# Designing a nanobody against the pyocin activator PrtN

The target is PrtN, a pyocin activator protein from Pseudomonadota.

Target sequence: MECTTLKTVFLLMAQYDARAVIPIEWVARDFFSHLTADNLVRKISAGAIALPLVRMEDSVRSAKGISLLDLAAYIDRRVEAARKECRQLTGQGGR

Starting nanobody (VHH): DVQLVESGGGSVQAGGSLRLSCAASGRTSSIWIMAWFRQAPGKEREFVVAIDPASGDTSYADSVKGRFTISVDNAKDTVYLQMNSLKPEDTAVYYCAALPKDYDPAKLFSYWGLGTQVTVSS

The predicted pose of the binder on its target:
């Protein structure tokens, strides 16, 4: 029996004070700790990380961030991919 | 569209209680999440609590956990915020907000009330 869990959106609202757009530096710190913020931006811009990048202005030097709702959806996709891999490695899908 | 009207604000001594209401009208079936925010003078607006009225799932800011309780009356399209053990730090304008089912990813909450003042005296 699965326990009731909070939706990722609600967890992010609590973590980030329900900000609509989360600064890219915070996203890197909290979810991509192996990357600098600049490296995260490069990977997003190259399409290696499927997150829409929000620019506050049309300038290269503009502040950048990630929509809270897009981050929640991304986390959910990564969790489901990990669940699939876990099932494959333990043979649960083969039975 | 959706209109949100807050009520129940006022002045109370520290340790007291207040109950806020947010009545939604218009296309209320389009609402996914209802929330309360607050803004004290000279500070940024901060998240207080959110609820999914259909599931009853809630999320509270740490600063209000155990003291504030959100509830919903779906027959009236109204959410309530029961605020207990109030502190002077809870003094703020409290805003009701709604996040629609067909949300814009660039926004979080699209509909806002005008706010209701809560003042907690020492």
């Amino acid at each position: 029996m699965e326990c009731t869990t909070l939706k990722t959106v609600f967890l992010l609202m609590a973590q980030y004070d329900a900000r609509a757009v989360i600064p890219i530096e915070w996203v890197a710190r909290d979810f991509f700790s192996h990357l600098t913020a600049d490296n995260l931006v490069r990977k997003i811009s190259a399409g290696a990380i499927a997150l829409p990048l929000v620019r506050m202005e049309d300038s290269v030097r503009s502040a950048k961030g990630i929509s809270l709702l897009d981050l929640a959806a991304y986390i959910d996709r990564r969790v489901e991919a990990a669940r699939k891999e876990c099932r494959q490695l333990t043979g649960q899908g083969g039975r | 569209d959706v209109q949100l009207v807050e009520s129940g604000g006022g002045s109370v001594q520290a340790g007291g209680s207040l109950r806020l209401s947010c009545a939604a009208s218009g296309r209320t079936s389009s609402i996914w999440i209802m929330a309360w925010f607050r803004q004290a003078p000279g500070k940024e607006r901060e998240f207080v609590v959110a609820i999914d009225p259909a599931s009853g799932d809630t999320s509270y800011a740490d600063s209000v956990k155990g003291r504030f309780t959100i509830s919903v009356d779906n027959a009236k399209d109204t959410v309530y915020l029961q605020m207990n053990s109030l502190k002077p730090e809870d003094t703020a304008v409290y805003y009701c907000a709604a996040l629609p089912k067909d949300y814009d990813p660039a926004k979080l909450f699209s509909y806002w009330g005008l706010g209701t003042q809560v003042t907690v005296s020492s």

The site combines helical target residues, including L6, K7, F10, M13 and L69, with a loop running from D17 to A20. Numbering is sequential along each chain, without an antibody scheme. All structures and outcomes here are computed, and none has been measured.

Mutations are always in the nanobody, and each design is compared with the current lead, initially the starting sequence.

## 1. I33S and D52R

Together, I33S and D52R are predicted to be damaging. In the lead, CDR1's I33 and CDR2's D52 touch target F10, and D52 forms a salt bridge with target K7. The pose shifts: S33 meets target M13, R52 meets L6, and framework F47 loses its backbone hydrogen bond to target D17. Reduced cover over F10 may contribute.

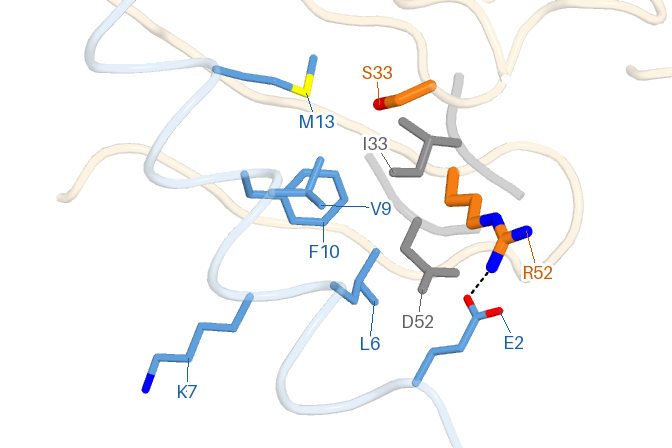
D52R and I33S near target L6, K7 and F10, with old side chains gray, new ones orange and target residues blue. In every panel, a dashed line is a polar contact in that particular model; the text follows the consensus of the predictions, so the two can differ.

## 2. K107V and L108D

The CDR3 pair K107V and L108D is predicted to be severely damaging, with no reliable pose. K107 only grazes the target, whereas L108 nestles among target M13, A18, A20, L68 and L69. Burying a carboxylate in that hydrophobic patch is the likelier problem.

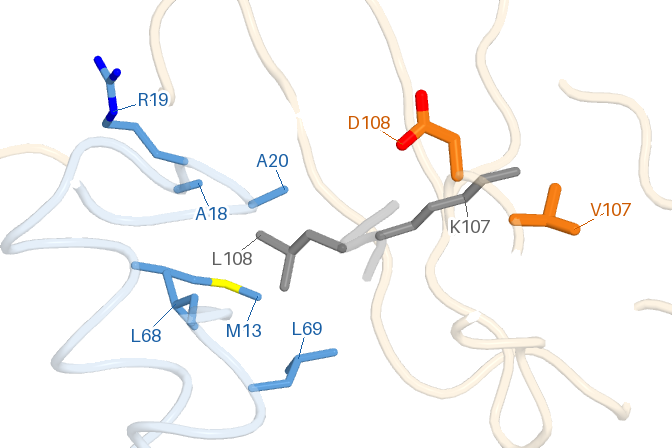
L108D and K107V, overlaid on the lead's pose, near target M13, A20 and L69.

## 3. T58V, L99M and L108F

Combining T58V, L99M and L108F is predicted to be damaging. CDR2's T58 is peripheral, but CDR3's L99 touches target L69, and L108 occupies the adjoining patch. The replacements are all hydrophobic, so shape may matter, but without a dependable pose the cause stays open.

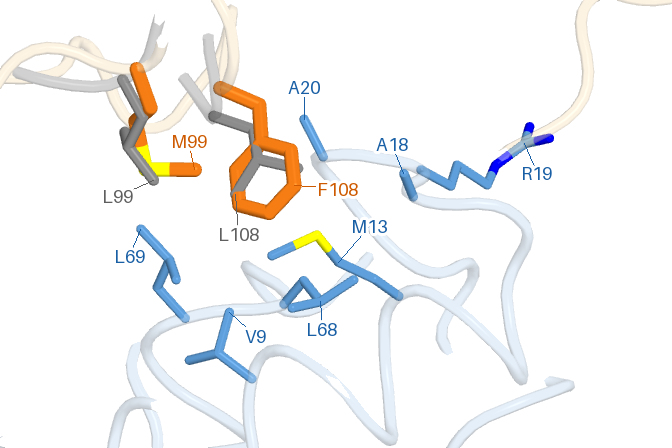
L108F and L99M near target M13, A18 and L69.

## 4. W32E and L99A

W32E with L99A is predicted to be damaging. CDR1's W32 brushes target K7 and V9, while L99 leans on L69. Both mutations remove nonpolar surface, a plausible cost, although the model cannot place this variant convincingly.

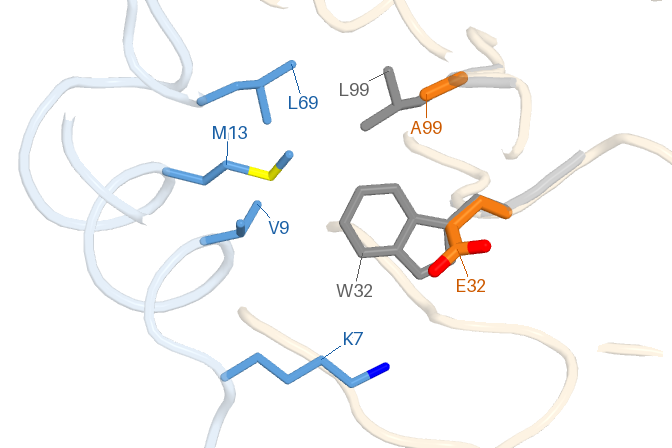
W32E and L99A, superimposed on the lead's pose, near target K7, V9 and L69.

## 5. D52N

On its own, D52N is predicted to be tolerated, with essentially no change. The neutral amide gives up target K7 and F10 and settles against L6, which the binder's I33 and D57 now also reach. New packing may offset the lost salt bridge. The lead stays unchanged.

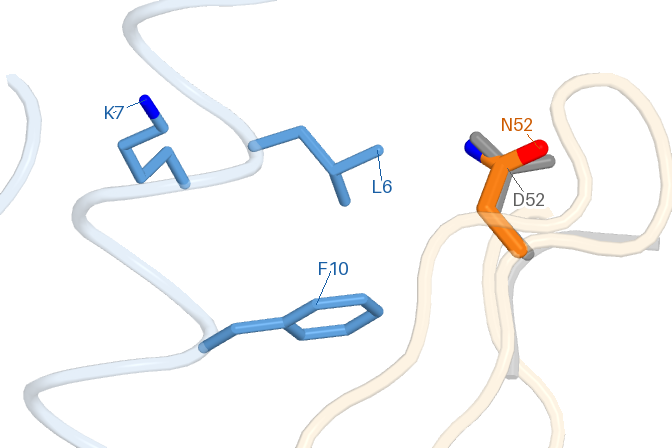
D52N beside target L6, K7 and F10.

## 6. D57E, P105H and L108Y

The trio D57E, P105H and L108Y is predicted to be advantageous and becomes the current lead. In CDR2, the longer E57 keeps target F10, adds L6, and reaches K7 with a salt bridge and a hydrogen bond to its backbone. In CDR3, H105 trades proline's backbone hydrogen bond to target S67 for contact with L69. Y108 retains leucine's partners except L68 and hydrogen-bonds to the backbone of target A18. Any of these could contribute.

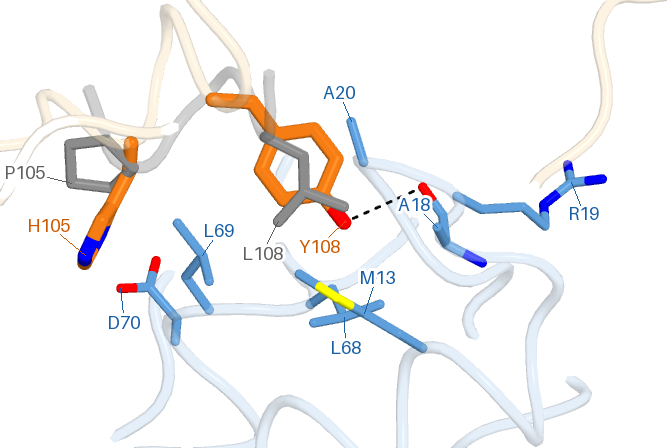
L108Y and P105H near target M13, A18, A20 and L69.

## 7. I51F and E57I

In CDR2, I51F plus E57I is predicted to be severely damaging. Position 51 only skims target F10, before and after. I57 keeps F10 but loses L6 and the polar links to K7. The pose shifts, and the binder's D52 also loses its salt bridge, suggesting that glutamate helps hold this edge in place.

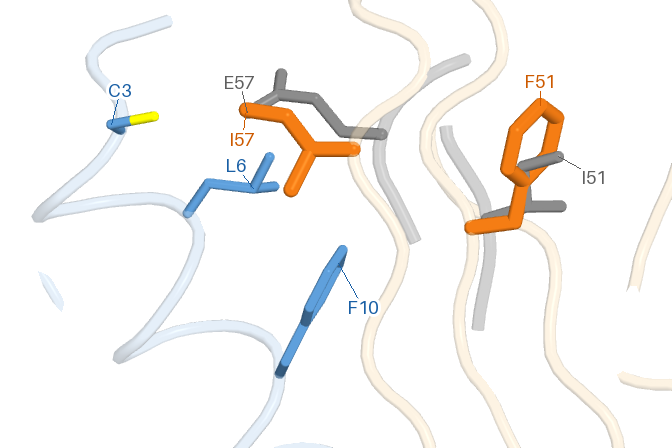
E57I and I51F near target L6 and F10, with the old binder overlaid on the new pose.

## 8. Y103F, H105P and Y108L

Adding Y103F while reverting H105P and Y108L is predicted to be damaging. CDR3's F103 touches target L69 as tyrosine did. P105 and L108 recover their original contacts, but the hydrogen bond to target A18 disappears, and the binder's E57 loses target L6 and the K7 backbone. The earlier gain therefore probably involves more than E57.

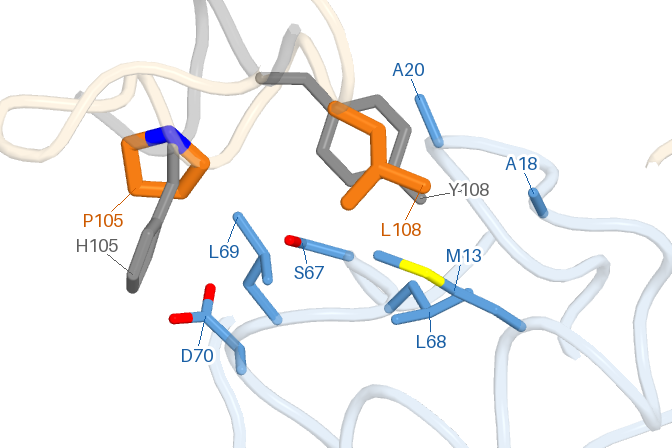
Y108L and H105P near target A18, S67 and L69.

## 9. I33M, S55Q and Y108I

For I33M, S55Q and Y108I, the predicted effect is severely damaging, and no credible pose emerges. In the lead, I33 covers target F10 and CDR2's S55 grazes K7. Isoleucine cannot reproduce the Y108 side chain's hydrogen bond, though the other mutations may share the blame.

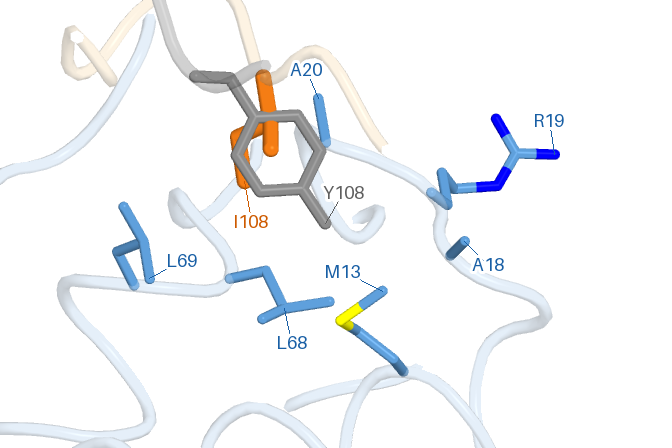
Y108I among target M13, A18, A20 and L69.

## 10. I51P, Y103A and Y108F

I51P, Y103A and Y108F are together predicted to be severely damaging, leaving the pose unresolved. Proline could distort the strand entering CDR2, alanine removes the ring beside target L69, and phenylalanine lacks the hydroxyl that presumably bonds to target A18. These effects cannot be separated here.

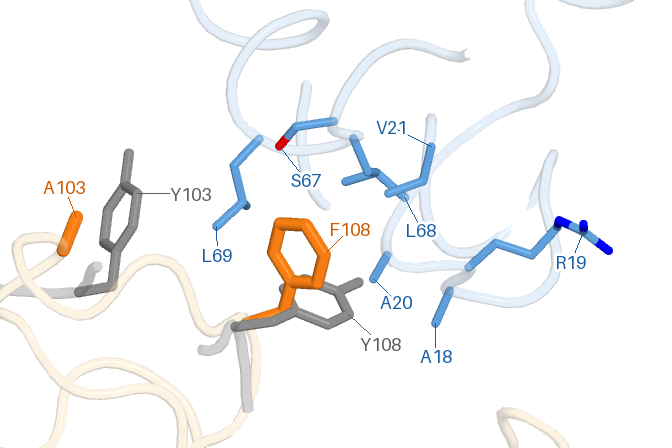
Y108F and Y103A, overlaid on the lead's pose, near target A18, A20 and L69.

## 11. S55H and L99R

Pairing S55H with L99R is predicted to be severely damaging. S55 makes only glancing contact with target K7, while L99 rests on L69. No trustworthy pose results, but placing a long, charged arginine against that leucine is a reasonable suspect.

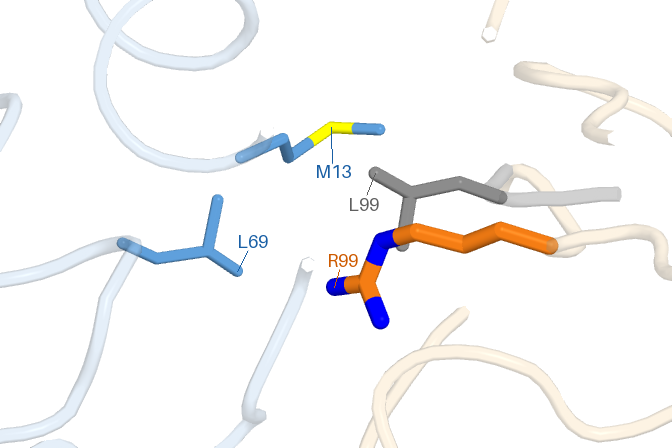
L99R near target M13 and L69.

## 12. S59V

The single mutation S59V is predicted to be advantageous and is carried forward. CDR2's S59 both touches target F10 and hydrogen-bonds to its backbone. Valine gives up the bond and keeps the packing, suggesting that a nonpolar neighbor for this aromatic residue is worth more than the hydroxyl.

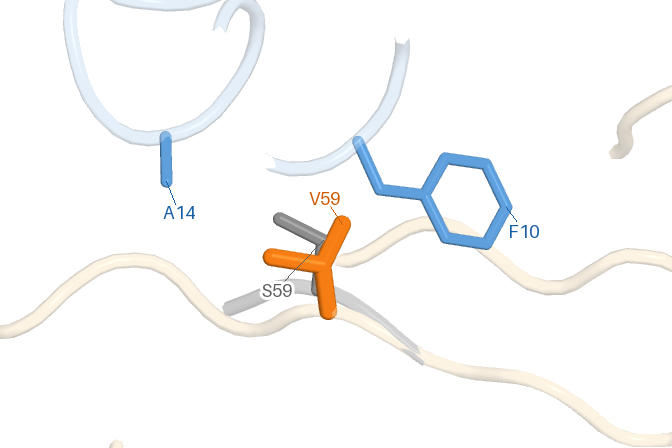
S59V beside target F10 and A14.

## 13. A50I and D52Y

A50I with D52Y is predicted to be severely damaging. Both CDR2 positions lie against target F10 in the lead, and D52 also pairs with K7. The larger side chains may crowd F10, although the pose is too uncertain to show it.

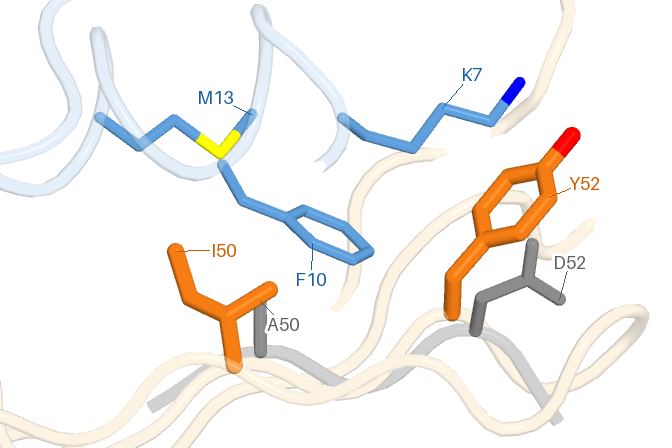
A50I and D52Y near target K7, F10 and M13.

## 14. D52N and K101R

D52N, now joined by K101R, is predicted to be advantageous, giving a new lead. N52 again exchanges target K7 and F10 for L6. The binder's W32 and I33 also gain L6, while E57 loses its hydrogen bond to the K7 backbone. CDR3 position 101 makes no persistent contact as either residue. Since D52N alone was neutral in the starting background, the gain could reflect its new surroundings or an indirect effect of R101.

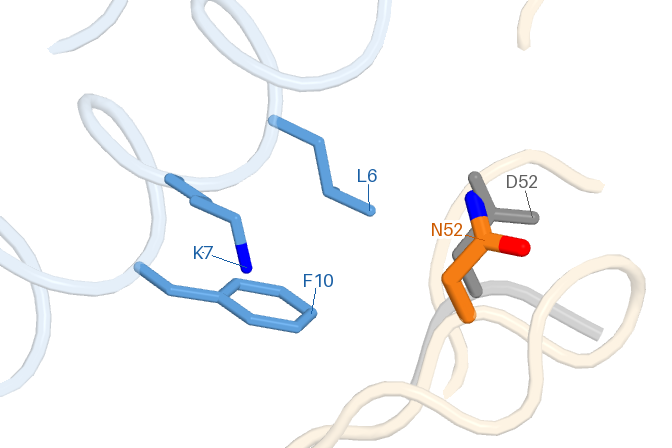
D52N near target L6, K7 and F10.

## 15. E57L and F109R

The combination of E57L and F109R is predicted to be severely damaging, with no settled pose. E57 lies against target L6 in the lead, and CDR3's F109 against M13. Exchanging that aromatic ring for a charge could disrupt the hydrophobic interface, and losing the glutamate may also matter.

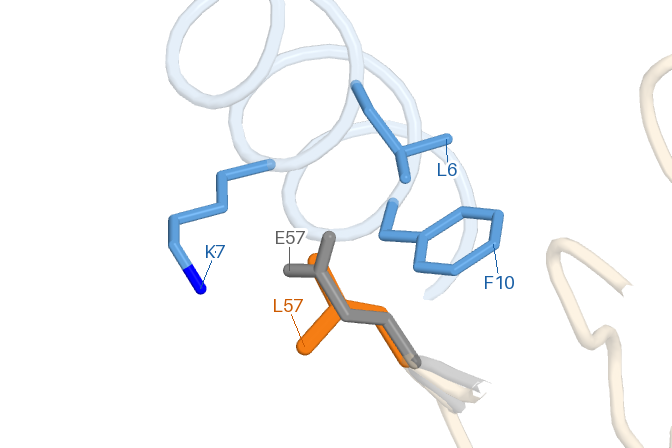
E57L, superimposed on the lead's pose, near target L6, K7 and F10.

## 16. Y108R

Y108R alone is predicted to be severely damaging. Tyrosine contacts target M13, A18, R19, A20 and L69, whereas the arginine variant has no reliable placement. Like aspartate, arginine probably suits this largely nonpolar patch poorly, and target R19 could add repulsion.

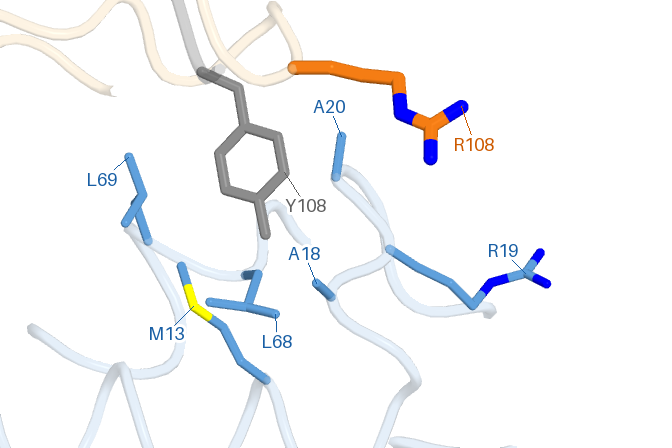
Y108R, overlaid on the lead's pose, among target M13, A18, R19 and L69.

## 17. A50S, V59I and Y108V

Together, A50S, V59I and Y108V are predicted to be severely damaging. The first two make the neighbors of target F10 more polar and bulkier, respectively, while the third shortens the side chain reaching toward A18. With the pose undetermined, their shares are unclear.

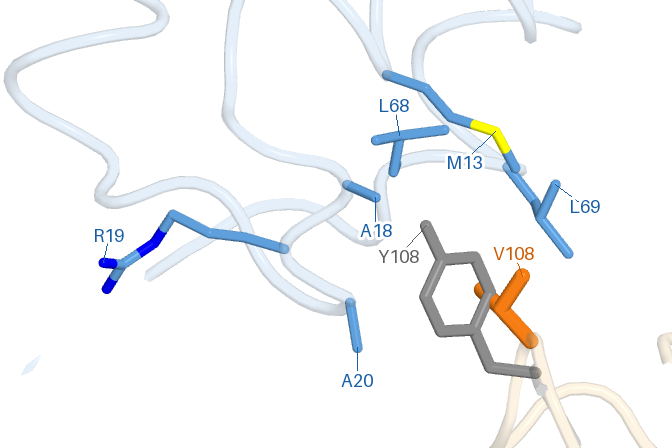
Y108V, superimposed on the lead's pose, near target M13, A18, A20 and L69.

## 18. Y108V

By itself, Y108V is predicted to be severely damaging. Valine touches only target A20, losing M13, A18, R19, L69 and the hydrogen bond. It appears too short to span the patch, which could suffice to explain the previous result.

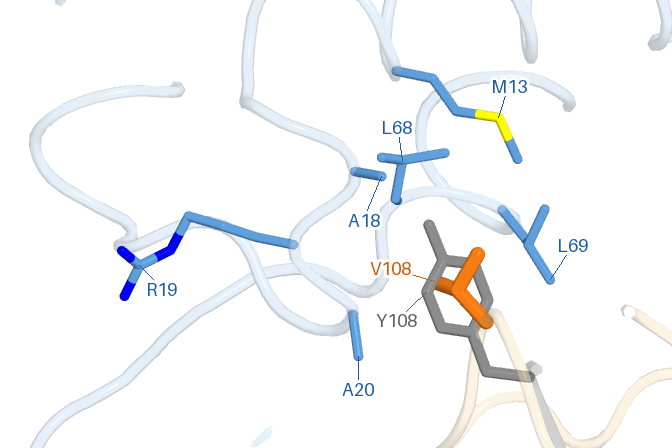
Y108V among target M13, A18, A20 and L69.

## What the target wants from a binder

Design 14 is the best overall, carrying D52N, D57E, S59V, K101R, P105H and L108Y. It is predicted to be far better than the start, with moderate confidence in its interface.

Final sequence: DVQLVESGGGSVQAGGSLRLSCAASGRTSSIWIMAWFRQAPGKEREFVVAINPASGETVYADSVKGRFTISVDNAKDTVYLQMNSLKPEDTAVYYCAALPRDYDHAKYFSYWGLGTQVTVSS

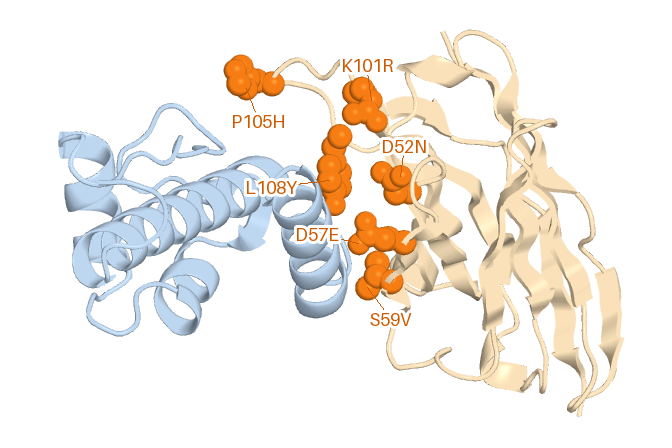
The final complex, with the target pale blue, the binder pale orange and side chains that differ from the start as orange spheres.

The predictions favor a large, uncharged side chain at binder position 108. Tyrosine fits best among those tried, spanning target M13, L69 and the loop while hydrogen-bonding to the A18 backbone. Around it, binder F109 covers target M13, framework F37 meets A18, and F47 lies along M13, D17 and A18, with a backbone hydrogen bond to D17.

Around target F10, the predictions favor compact nonpolar residues: the binder's I33, A50 and V59. Target L6 is covered by binder W32, I33, N52 and E57. A salt bridge from position 52 to target K7 appears dispensable.

The clearest things to avoid are a charge or a short side chain at 108. Extra bulk at 50 and 52, hydrophobic replacements for E57, and substitutions at L99 or F109 also look unfavorable, though that evidence comes only from combined mutations.